Editing an antibody Fv against a signal recognition particle protein

The target is a signal recognition particle protein from Eubacteriales, possibly just one domain of it. Its binding site is mostly helical, formed by two stretches of the chain that mix hydrophobic and charged side chains.

Target sequence: MFERLGGNIQKKKLEKALEMLRNESPQELRRKLGQMDTQEILQKIDEFDPRKLNQMGISLDEIKSKVTERDFEKLVQVLGPDGAIIAQRLKSLLK

Starting antibody Fv: VH: QVQLQQSGTELMRPGASVKISCKAFGYSTEVNVMNWMKQRPGQGLDWIGYIVRGYRYKTNNRKFKGKATLTVDRSSSTAYMELSSLTSEDSAVYYCARMDVNQGSLDYWGQGTLVTVSA VL: DIVLTQSPTYLAVSLGQRATISCRASESVIFLGQIRLHWYQQKPGQPPKLLIYRASNLQSGIPARFSGSGSRTDFTLTINPVETDDVATYYCQQQRVDTSTFGSGTKLEIK

The predicted pose of the binder on its target:
Amino acid sequence: MFERLGGNIQKKKLEKALEMLRNESPQELRRKLGQMDTQEILQKIDEFDPRKLNQMGISLDEIKSKVTERDFEKLVQVLGPDGAIIAQRLKSLLK
Amino acid sequence: QVQLQQSGTELMRPGASVKISCKAFGYSTEVNVMNWMKQRPGQGLDWIGYIVRGYRYKTNNRKFKGKATLTVDRSSSTAYMELSSLTSEDSAVYYCARMDVNQGSLDYWGQGTLVTVSA
Amino acid sequence: DIVLTQSPTYLAVSLGQRATISCRASESVIFLGQIRLHWYQQKPGQPPKLLIYRASNLQSGIPARFSGSGSRTDFTLTINPVETDDVATYYCQQQRVDTSTFGSGTKLEIK
Repeated sequence: MFERLGGNIQKKKLEKALEMLRNESPQELRRKLGQMDTQEILQKIDEFDPRKLNQMGISLDEIKSKVTERDFEKLVQVLGPDGAIIAQRLKSLLK
Repeated sequence: QVQLQQSGTELMRPGASVKISCKAFGYSTEVNVMNWMKQRPGQGLDWIGYIVRGYRYKTNNRKFKGKATLTVDRSSSTAYMELSSLTSEDSAVYYCARMDVNQGSLDYWGQGTLVTVSA
Repeated sequence: DIVLTQSPTYLAVSLGQRATISCRASESVIFLGQIRLHWYQQKPGQPPKLLIYRASNLQSGIPARFSGSGSRTDFTLTINPVETDDVATYYCQQQRVDTSTFGSGTKLEIK
């Protein structure tokens, strides 16, 4: 029960993050994200272990179906070369 | 050890186009950000743009929009830069350089390609 | 565009002395918690070579007599002591987000 509740919270966070990425301008996104360190972002991504996601009831196939290549391209547009690193790390998690 | 090998010297006429290649060896990361620079004789370095392998993202210095077109061949780890409508002002040495994506710096450079546009 | 202003354009230093090269950015070069300012050495007929990344980090294989410092907009490359092998042109470079610029260069000579 606790693991399923955590999974629903994470799913809503992903949907909100995708909505922000898709609908906000690169300038606004850079302002919001520019305060974070690239290594902090990568650490947070690495904490999304596929085994932990499965235990929380989150399907990688479901996440895969929501995220598009255009989303990764937007991330590169917003963050430049740092965005490419982040996009590649996210892609490797979804394999 | 990373090596970037560029194509050889180009002797060109005005109005023509030229395509310069930059092939990477010993480079195995999935992310590749290849930069291009122009250097005229006795002058400084002028950044042309970069292209990201694996994503449809590239950007150019506004100065070079319409002049330089960047492409990559995913299968051969080769980046290309095409210069169009050549004039004598395009006579320069052109460098490719990869970006170390963790450091953000240009840590490996090609040997340079001399382009000479005859008057 | 971020303009990088290097000074001096020409620098003559005696062997064994200190050389100091300045790079001033027209706006901050900090993005995602990192200073995006780098230093390169270029000898005639050769491509540039990375010396210092992110303002103060010495690249592998570069002698410890090279050092960098600075923050936000004001940056310094120091060579101490200067040796004959250091005769070259030095460039600062930024790539804060997705575009890049170089300083105009500083040519170092031995007195």

Numbering runs sequentially along each chain, rather than by an antibody scheme. All structures and outcomes here are computed, and none has been confirmed by experiment. Each variant is built on and compared with the reference, the best design so far, which at first is the starting Fv.

1. Heavy-chain Glu30, in CDR-H1, hydrogen-bonds to and rests against target Gln88, while heavy-chain Asn102, in CDR-H3, grazes target Ile85. True or false: p.Glu30Tyr with p.Asn102Asp would boost predicted affinity? False; it stays about level, and neither edit is kept. Tyr30 still lies against Gln88 without the hydrogen bond, Asp102 finds no steady partner, and heavy-chain Tyr55 loses target Phe72. These contacts seem to be ones the interface can spare.

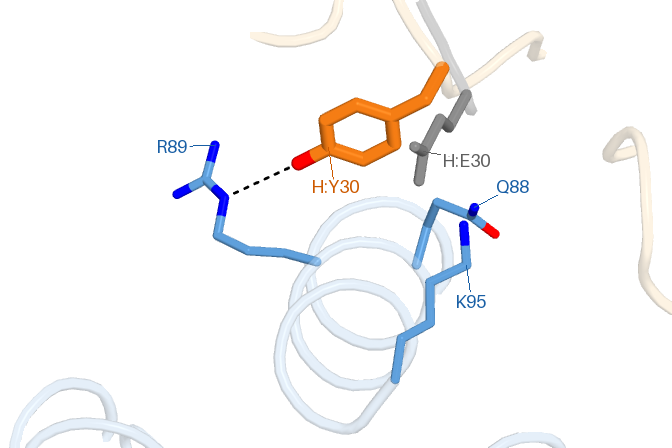
Heavy-chain p.Glu30Tyr near target Gln88, Arg89 and Lys95, with the old side chain gray, the new one orange and target residues blue. Throughout, dashed lines are the polar contacts of just the one model drawn; a bond that most other predictions lack is treated as absent in the text.

2. Light-chain Gln34, in CDR-L1, only brushes target Thr38. Is predicted binding diminished in the p.Gln34Val variant? No, it is essentially undiminished, but with no gain the reference stands. Val34 has no lasting target contact, and nearby light-chain Leu32 loses its hold on target Gly34 and Leu79. Position 34 probably lies too near the rim for a hydrophobic side chain to help.

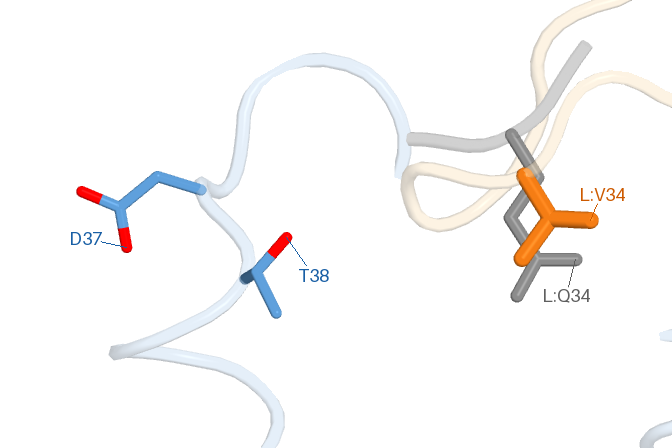
Light-chain p.Gln34Val with target Asp37 and Thr38.

3. Light-chain Leu32, also in CDR-L1, sits against target Leu79 and Asp82 and shares a backbone hydrogen bond with target Gly34. If we introduced p.Leu32Tyr, should we expect the binder to improve? No, expect a decline, so leucine stays. The variant has no reliably placed complex from which to read contacts. A plausible inference is that a broad, rigid ring fits poorly where the two stretches of the site meet.

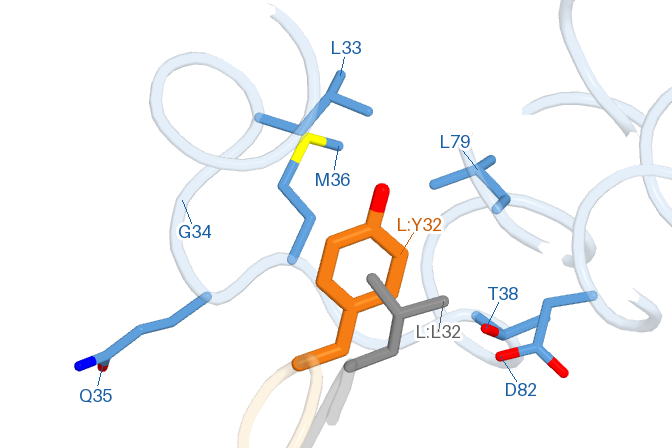
Light-chain p.Leu32Tyr among target residues including Gly34, Thr38, Leu79 and Asp82.

4. Heavy-chain Val101, in CDR-H3, leans on target Ile85. What does p.Val101Pro do to the modelled strength of the complex? Nothing notable, and the edit is set aside. Pro101 hardly reaches Ile85. Elsewhere, light-chain Leu32 picks up target Ile41, and light-chain Asp98 loses its salt bridge to target Arg30. Either these changes offset one another or each matters little.

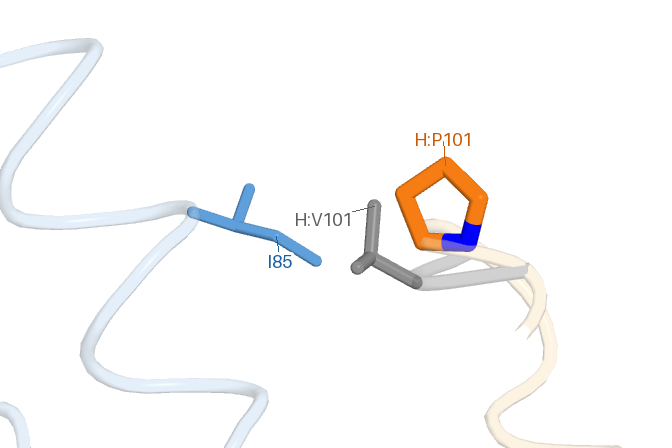
Heavy-chain p.Val101Pro beside target Ile85.

5. Heavy-chain Gly54, in CDR-H2, skims target Lys91, and light-chain Arg36, in CDR-L1, forms a salt bridge with target Asp82. True or false: p.Gly54Tyr with p.Arg36His would raise computed affinity? False; it goes down, and the reference is unchanged. The binder's placement becomes uncertain. Histidine is shorter than arginine and mostly neutral, so it may fail to pair with Asp82, while tyrosine may strain a loop built around glycine. Either edit could be responsible.

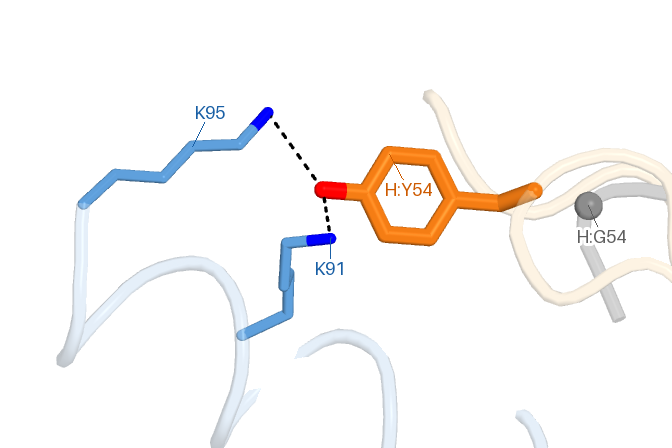
Heavy-chain p.Gly54Tyr near target Lys91 and Lys95.

6. Heavy-chain Val101 contacts target Ile85, and light-chain Leu32 contacts target Gly34, Leu79 and Asp82. Is modelled binding diminished when p.Val101Met accompanies p.Leu32Tyr? Yes, it is diminished, and both edits are dropped. Again no trustworthy arrangement of the complex emerges. Tyr32 alone causes a decline in variant 3, so it is the likely culprit. Met101 does not rescue it, though its own effect remains unknown.

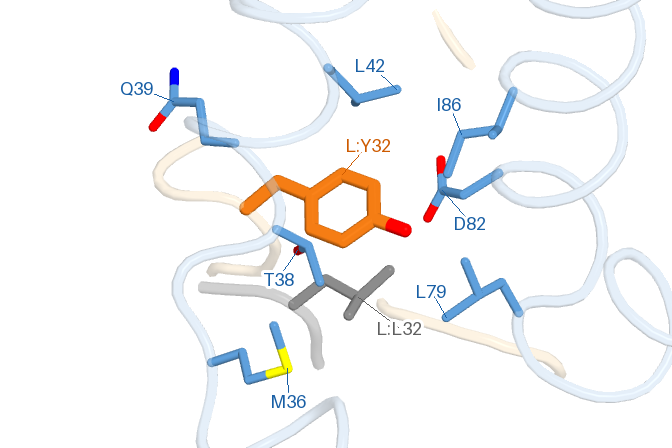
Light-chain p.Leu32Tyr with target residues including Met36, Thr38, Leu79, Asp82 and Ile86.

7. Heavy-chain Tyr55, in CDR-H2, nestles among target Phe72, Val76, Ala84, Ala87 and Lys91 and hydrogen-bonds to the backbone of target Gln88. Should we expect p.Tyr55Phe to improve the binder? Yes, improvement is expected, and this variant becomes the reference. Phe55 gives up the hydrogen bond and, in this model, the Val76 contact, but keeps the others and lies against Gln88. The pocket is largely nonpolar, so burying a hydroxyl there probably costs more than its hydrogen bond repays.

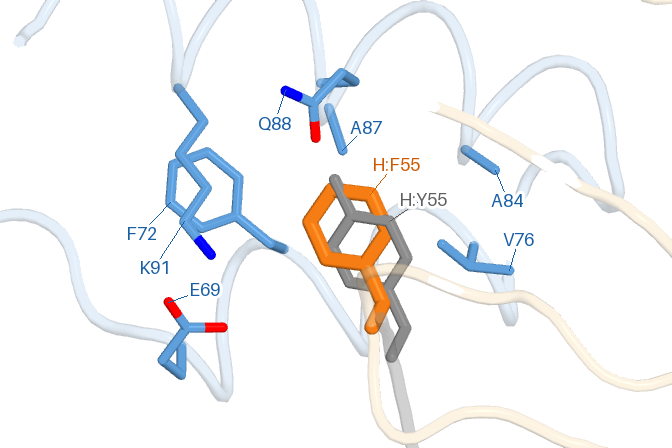
Heavy-chain p.Tyr55Phe among target residues including Phe72, Val76, Ala84, Ala87, Gln88 and Lys91.

8. Heavy-chain Tyr57, in CDR-H2, covers target Val76 and Gln77. Light-chain Asp98, in CDR-L3, now makes only glancing contact with target Arg30, Val76, Gln77 and Gly80. What do p.Tyr57Lys and p.Asp98Tyr together do to the predicted strength of the complex? They weaken it greatly, and neither is kept. No dependable binding position is found. Lysine may be a poor cover for hydrophobic Val76, and Tyr98 removes a negative charge near Arg30 while adding bulk, but the two effects cannot be separated.

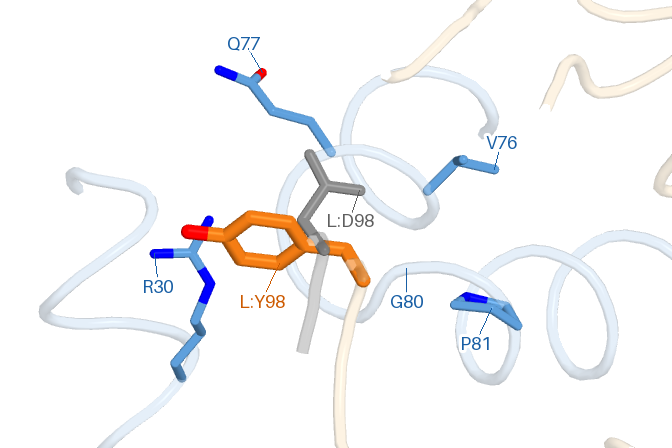
Light-chain p.Asp98Tyr near target Arg30, Val76, Gln77, Gly80 and Pro81.

9. Light-chain Leu32 rests on target Gly34, Leu79 and Asp82, and light-chain Val97, in CDR-L3, on target Arg30 and Leu79. True or false: p.Leu32Met with p.Val97Ala would boost predicted affinity? True, it goes up, and both edits enter the reference. Met32 keeps leucine's partners, adds target Met36 and Thr38, and restores the backbone hydrogen bond with Gly34. Ala97 touches only Arg30. In the heavy chain, Glu30 gains a salt bridge with target Arg89 and Val31 reaches target Ile85. Slim, flexible methionine may thread where a ring cannot, and alanine may let the binder settle closer, though the credit belongs to the pair.

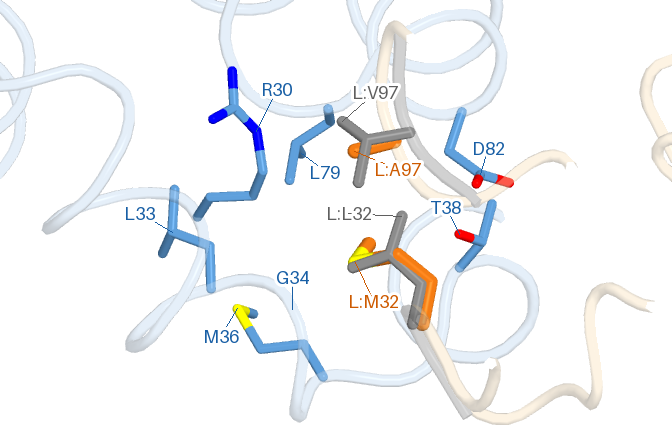
Light-chain p.Leu32Met and p.Val97Ala with target residues including Arg30, Gly34, Met36, Thr38, Leu79 and Asp82.

10. Heavy-chain Val31, in CDR-H1, lies against target Ala84, Ile85 and Gln88, whereas heavy-chain Gln103, in CDR-H3, has no regular partner on the target. Is computed binding diminished by p.Val31Leu with p.Gln103Lys? No, it is about the same, and the reference stands. Leu31 meets the same residues as valine, and Lys103 stays unengaged. Heavy-chain Glu30 loses target Gln88 and Arg89, which suggests that its salt bridge contributes little.

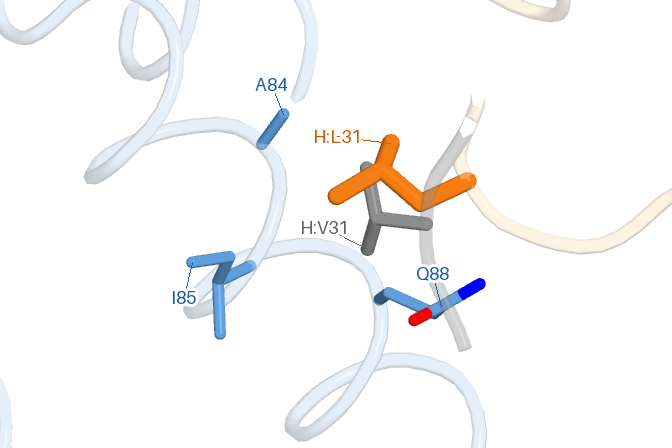
Heavy-chain p.Val31Leu beside target Ala84, Ile85 and Gln88.

11. In CDR-L1, light-chain Phe31 presses on target Arg30, Gly34 and Leu79, and light-chain Gly33 shares a backbone hydrogen bond with target Met36. If we introduced p.Phe31Glu and p.Gly33Phe, should we expect improvement? No, expect a steep decline, so both are discarded. Glu31 holds no steady contact. Phe33 lies on target Gln35, Met36 and Asp37 but lacks the backbone bond, and heavy-chain Glu30 loses target Gln88 and Arg89. Trading the ring beside Leu79 for a charge probably hurts, and the bulk at position 33 may also displace the loop.

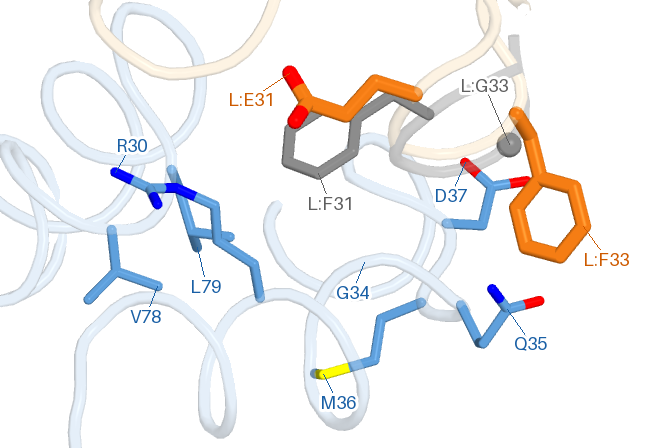
Light-chain p.Phe31Glu and p.Gly33Phe with target residues including Arg30, Gly34, Gln35, Met36, Asp37 and Leu79.

12. In CDR-L3, light-chain Gln95 just reaches target Pro81, and light-chain Ala97 touches target Arg30. What do p.Gln95Ile and p.Ala97Ile do to the modelled strength of the complex? They weaken it and are not carried forward. Ile95 loses touch with the target, while Ile97 adds target Leu79. However, heavy-chain Val33 and Val101 both leave Pro81, and light-chain Gly33 loses its bond to target Met36. The branched side chains may prop the interface open, so that one local gain costs contacts elsewhere.

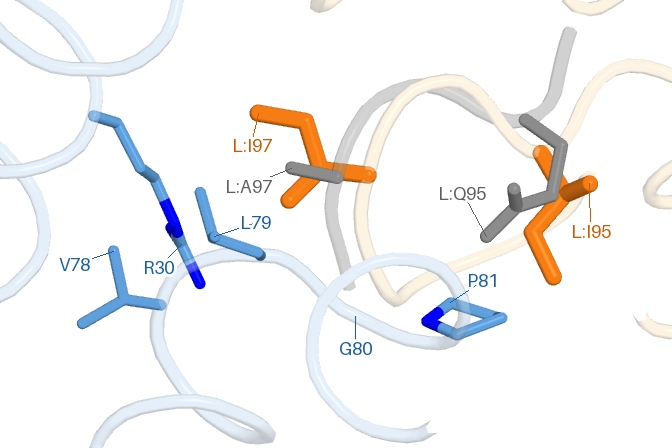
Light-chain p.Gln95Ile and p.Ala97Ile near target Arg30, Val78, Leu79, Gly80 and Pro81.

13. Heavy-chain Arg53, in CDR-H2, makes no consistent target contact, and light-chain Arg36 pairs with target Asp82. True or false: p.Arg53Pro with p.Arg36Lys would increase predicted affinity? True, it rises, and this variant becomes the reference. Lys36 preserves the salt bridge, and Pro53 stays clear of the target. Heavy-chain Val33 and Val101 lose target Pro81, and light-chain Ala97 loses target Arg30, so the contacts do not explain the gain. Proline might stiffen the loop carrying Phe55, but neither edit is tested alone.

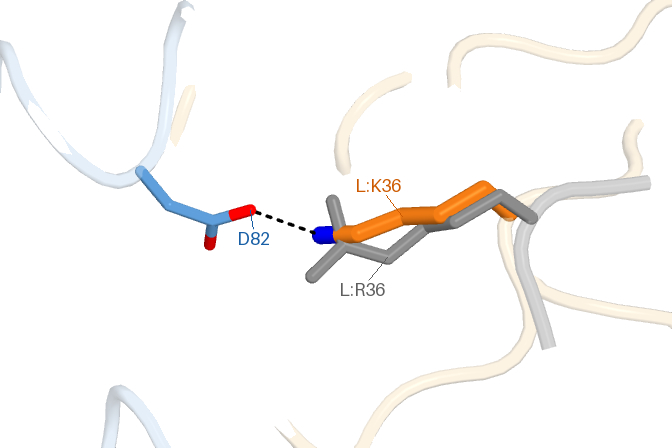
Light-chain p.Arg36Lys beside target Asp82.

14. Heavy-chain Val101 rests on target Ile85, and light-chain Gly33 bonds through its backbone to target Met36. Is predicted binding diminished in the variant with p.Val101Ala and p.Gly33Ser? No, it holds roughly level, and the reference is retained. Ala101 still reaches Ile85. Ser33 keeps the backbone bond, adds hydrogen bonds to the backbone of target Gln35 and Met36, and touches target Asp37. In the heavy chain, Val33 and Val52 gain target Pro81 and Val76, respectively, while Glu30 loses target Ile85, Gln88 and Arg89. The new bonds may merely replace bonds to water.

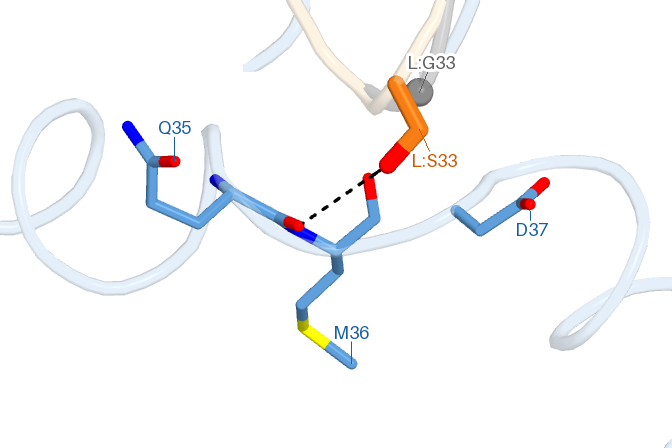
Light-chain p.Gly33Ser with target Gln35, Met36 and Asp37.

15. Heavy-chain Glu30 contacts target Ile85 and Gln88 and forms a salt bridge with target Arg89, while heavy-chain Val31 lies on target Ala84, Ile85 and Gln88. Should we expect p.Glu30Asp with p.Val31Asp to improve the binder? No, expect no meaningful change, and the edits are not adopted. Both aspartates only graze Gln88. Heavy-chain Val52 gains target Val76, and heavy-chain Tyr50 loses target Pro81. That so much contact can go at no clear cost suggests this edge of CDR-H1 bears little load.

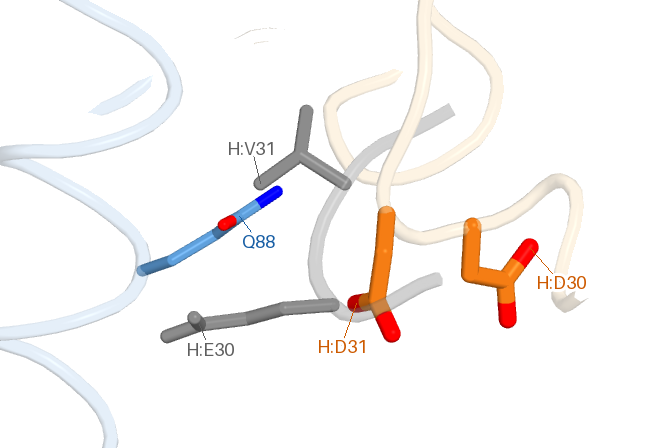
Heavy-chain p.Glu30Asp and p.Val31Asp near target Gln88, with the old binder overlaid on the new pose.

The best design overall is variant 13, which carries heavy-chain p.Arg53Pro and p.Tyr55Phe and light-chain p.Leu32Met, p.Arg36Lys and p.Val97Ala. It is predicted to bind far better than the starting Fv, and its interface is modelled with confidence.

Final sequence: VH: QVQLQQSGTELMRPGASVKISCKAFGYSTEVNVMNWMKQRPGQGLDWIGYIVPGFRYKTNNRKFKGKATLTVDRSSSTAYMELSSLTSEDSAVYYCARMDVNQGSLDYWGQGTLVTVSA VL: DIVLTQSPTYLAVSLGQRATISCRASESVIFMGQIKLHWYQQKPGQPPKLLIYRASNLQSGIPARFSGSGSRTDFTLTINPVETDDVATYYCQQQRADTSTFGSGTKLEIK

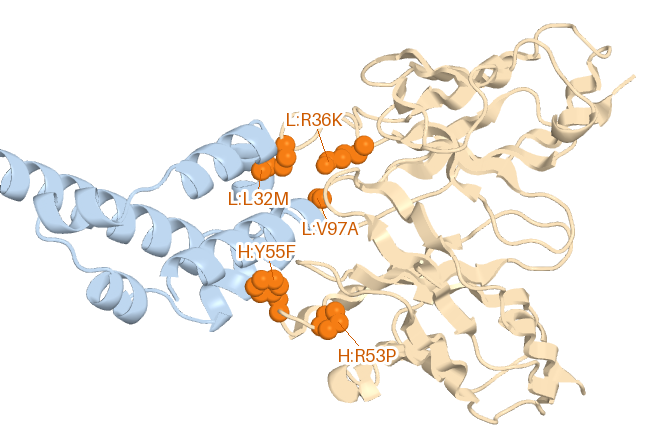
The whole final complex, with the target pale blue, the binder pale orange and side chains that differ from the start shown as orange spheres.

The predictions favor a binder with two hydrophobic anchors. One is heavy-chain position 55, where phenylalanine suits the pocket around target Phe72, Val76, Ala84 and Ala87 better than tyrosine, the only gain traced to a single edit. The other is CDR-L1, with an aromatic ring at light-chain 31 and a flexible nonpolar side chain at 32 against target Gly34 and Leu79, and a small residue at 33 bonding to the backbone of target Met36. Around these, the favored design has a positive charge at light-chain 36 for target Asp82, an acid at light-chain 98 near target Arg30, alanine at light-chain 97, proline at heavy-chain 53 and tyrosine at heavy-chain 57 over target Val76. Heavy-chain 30, 31 and 101 and light-chain 34 tolerate several changes without benefit.

The predictions argue most directly against tyrosine at light-chain 32. On the less certain evidence of paired edits, they also disfavor giving up the rings at light-chain 31 or heavy-chain 57, losing the charges at light-chain 36 or 98, and placing bulky nonpolar or aromatic side chains at heavy-chain 54 or light-chain 33, 95 and 97.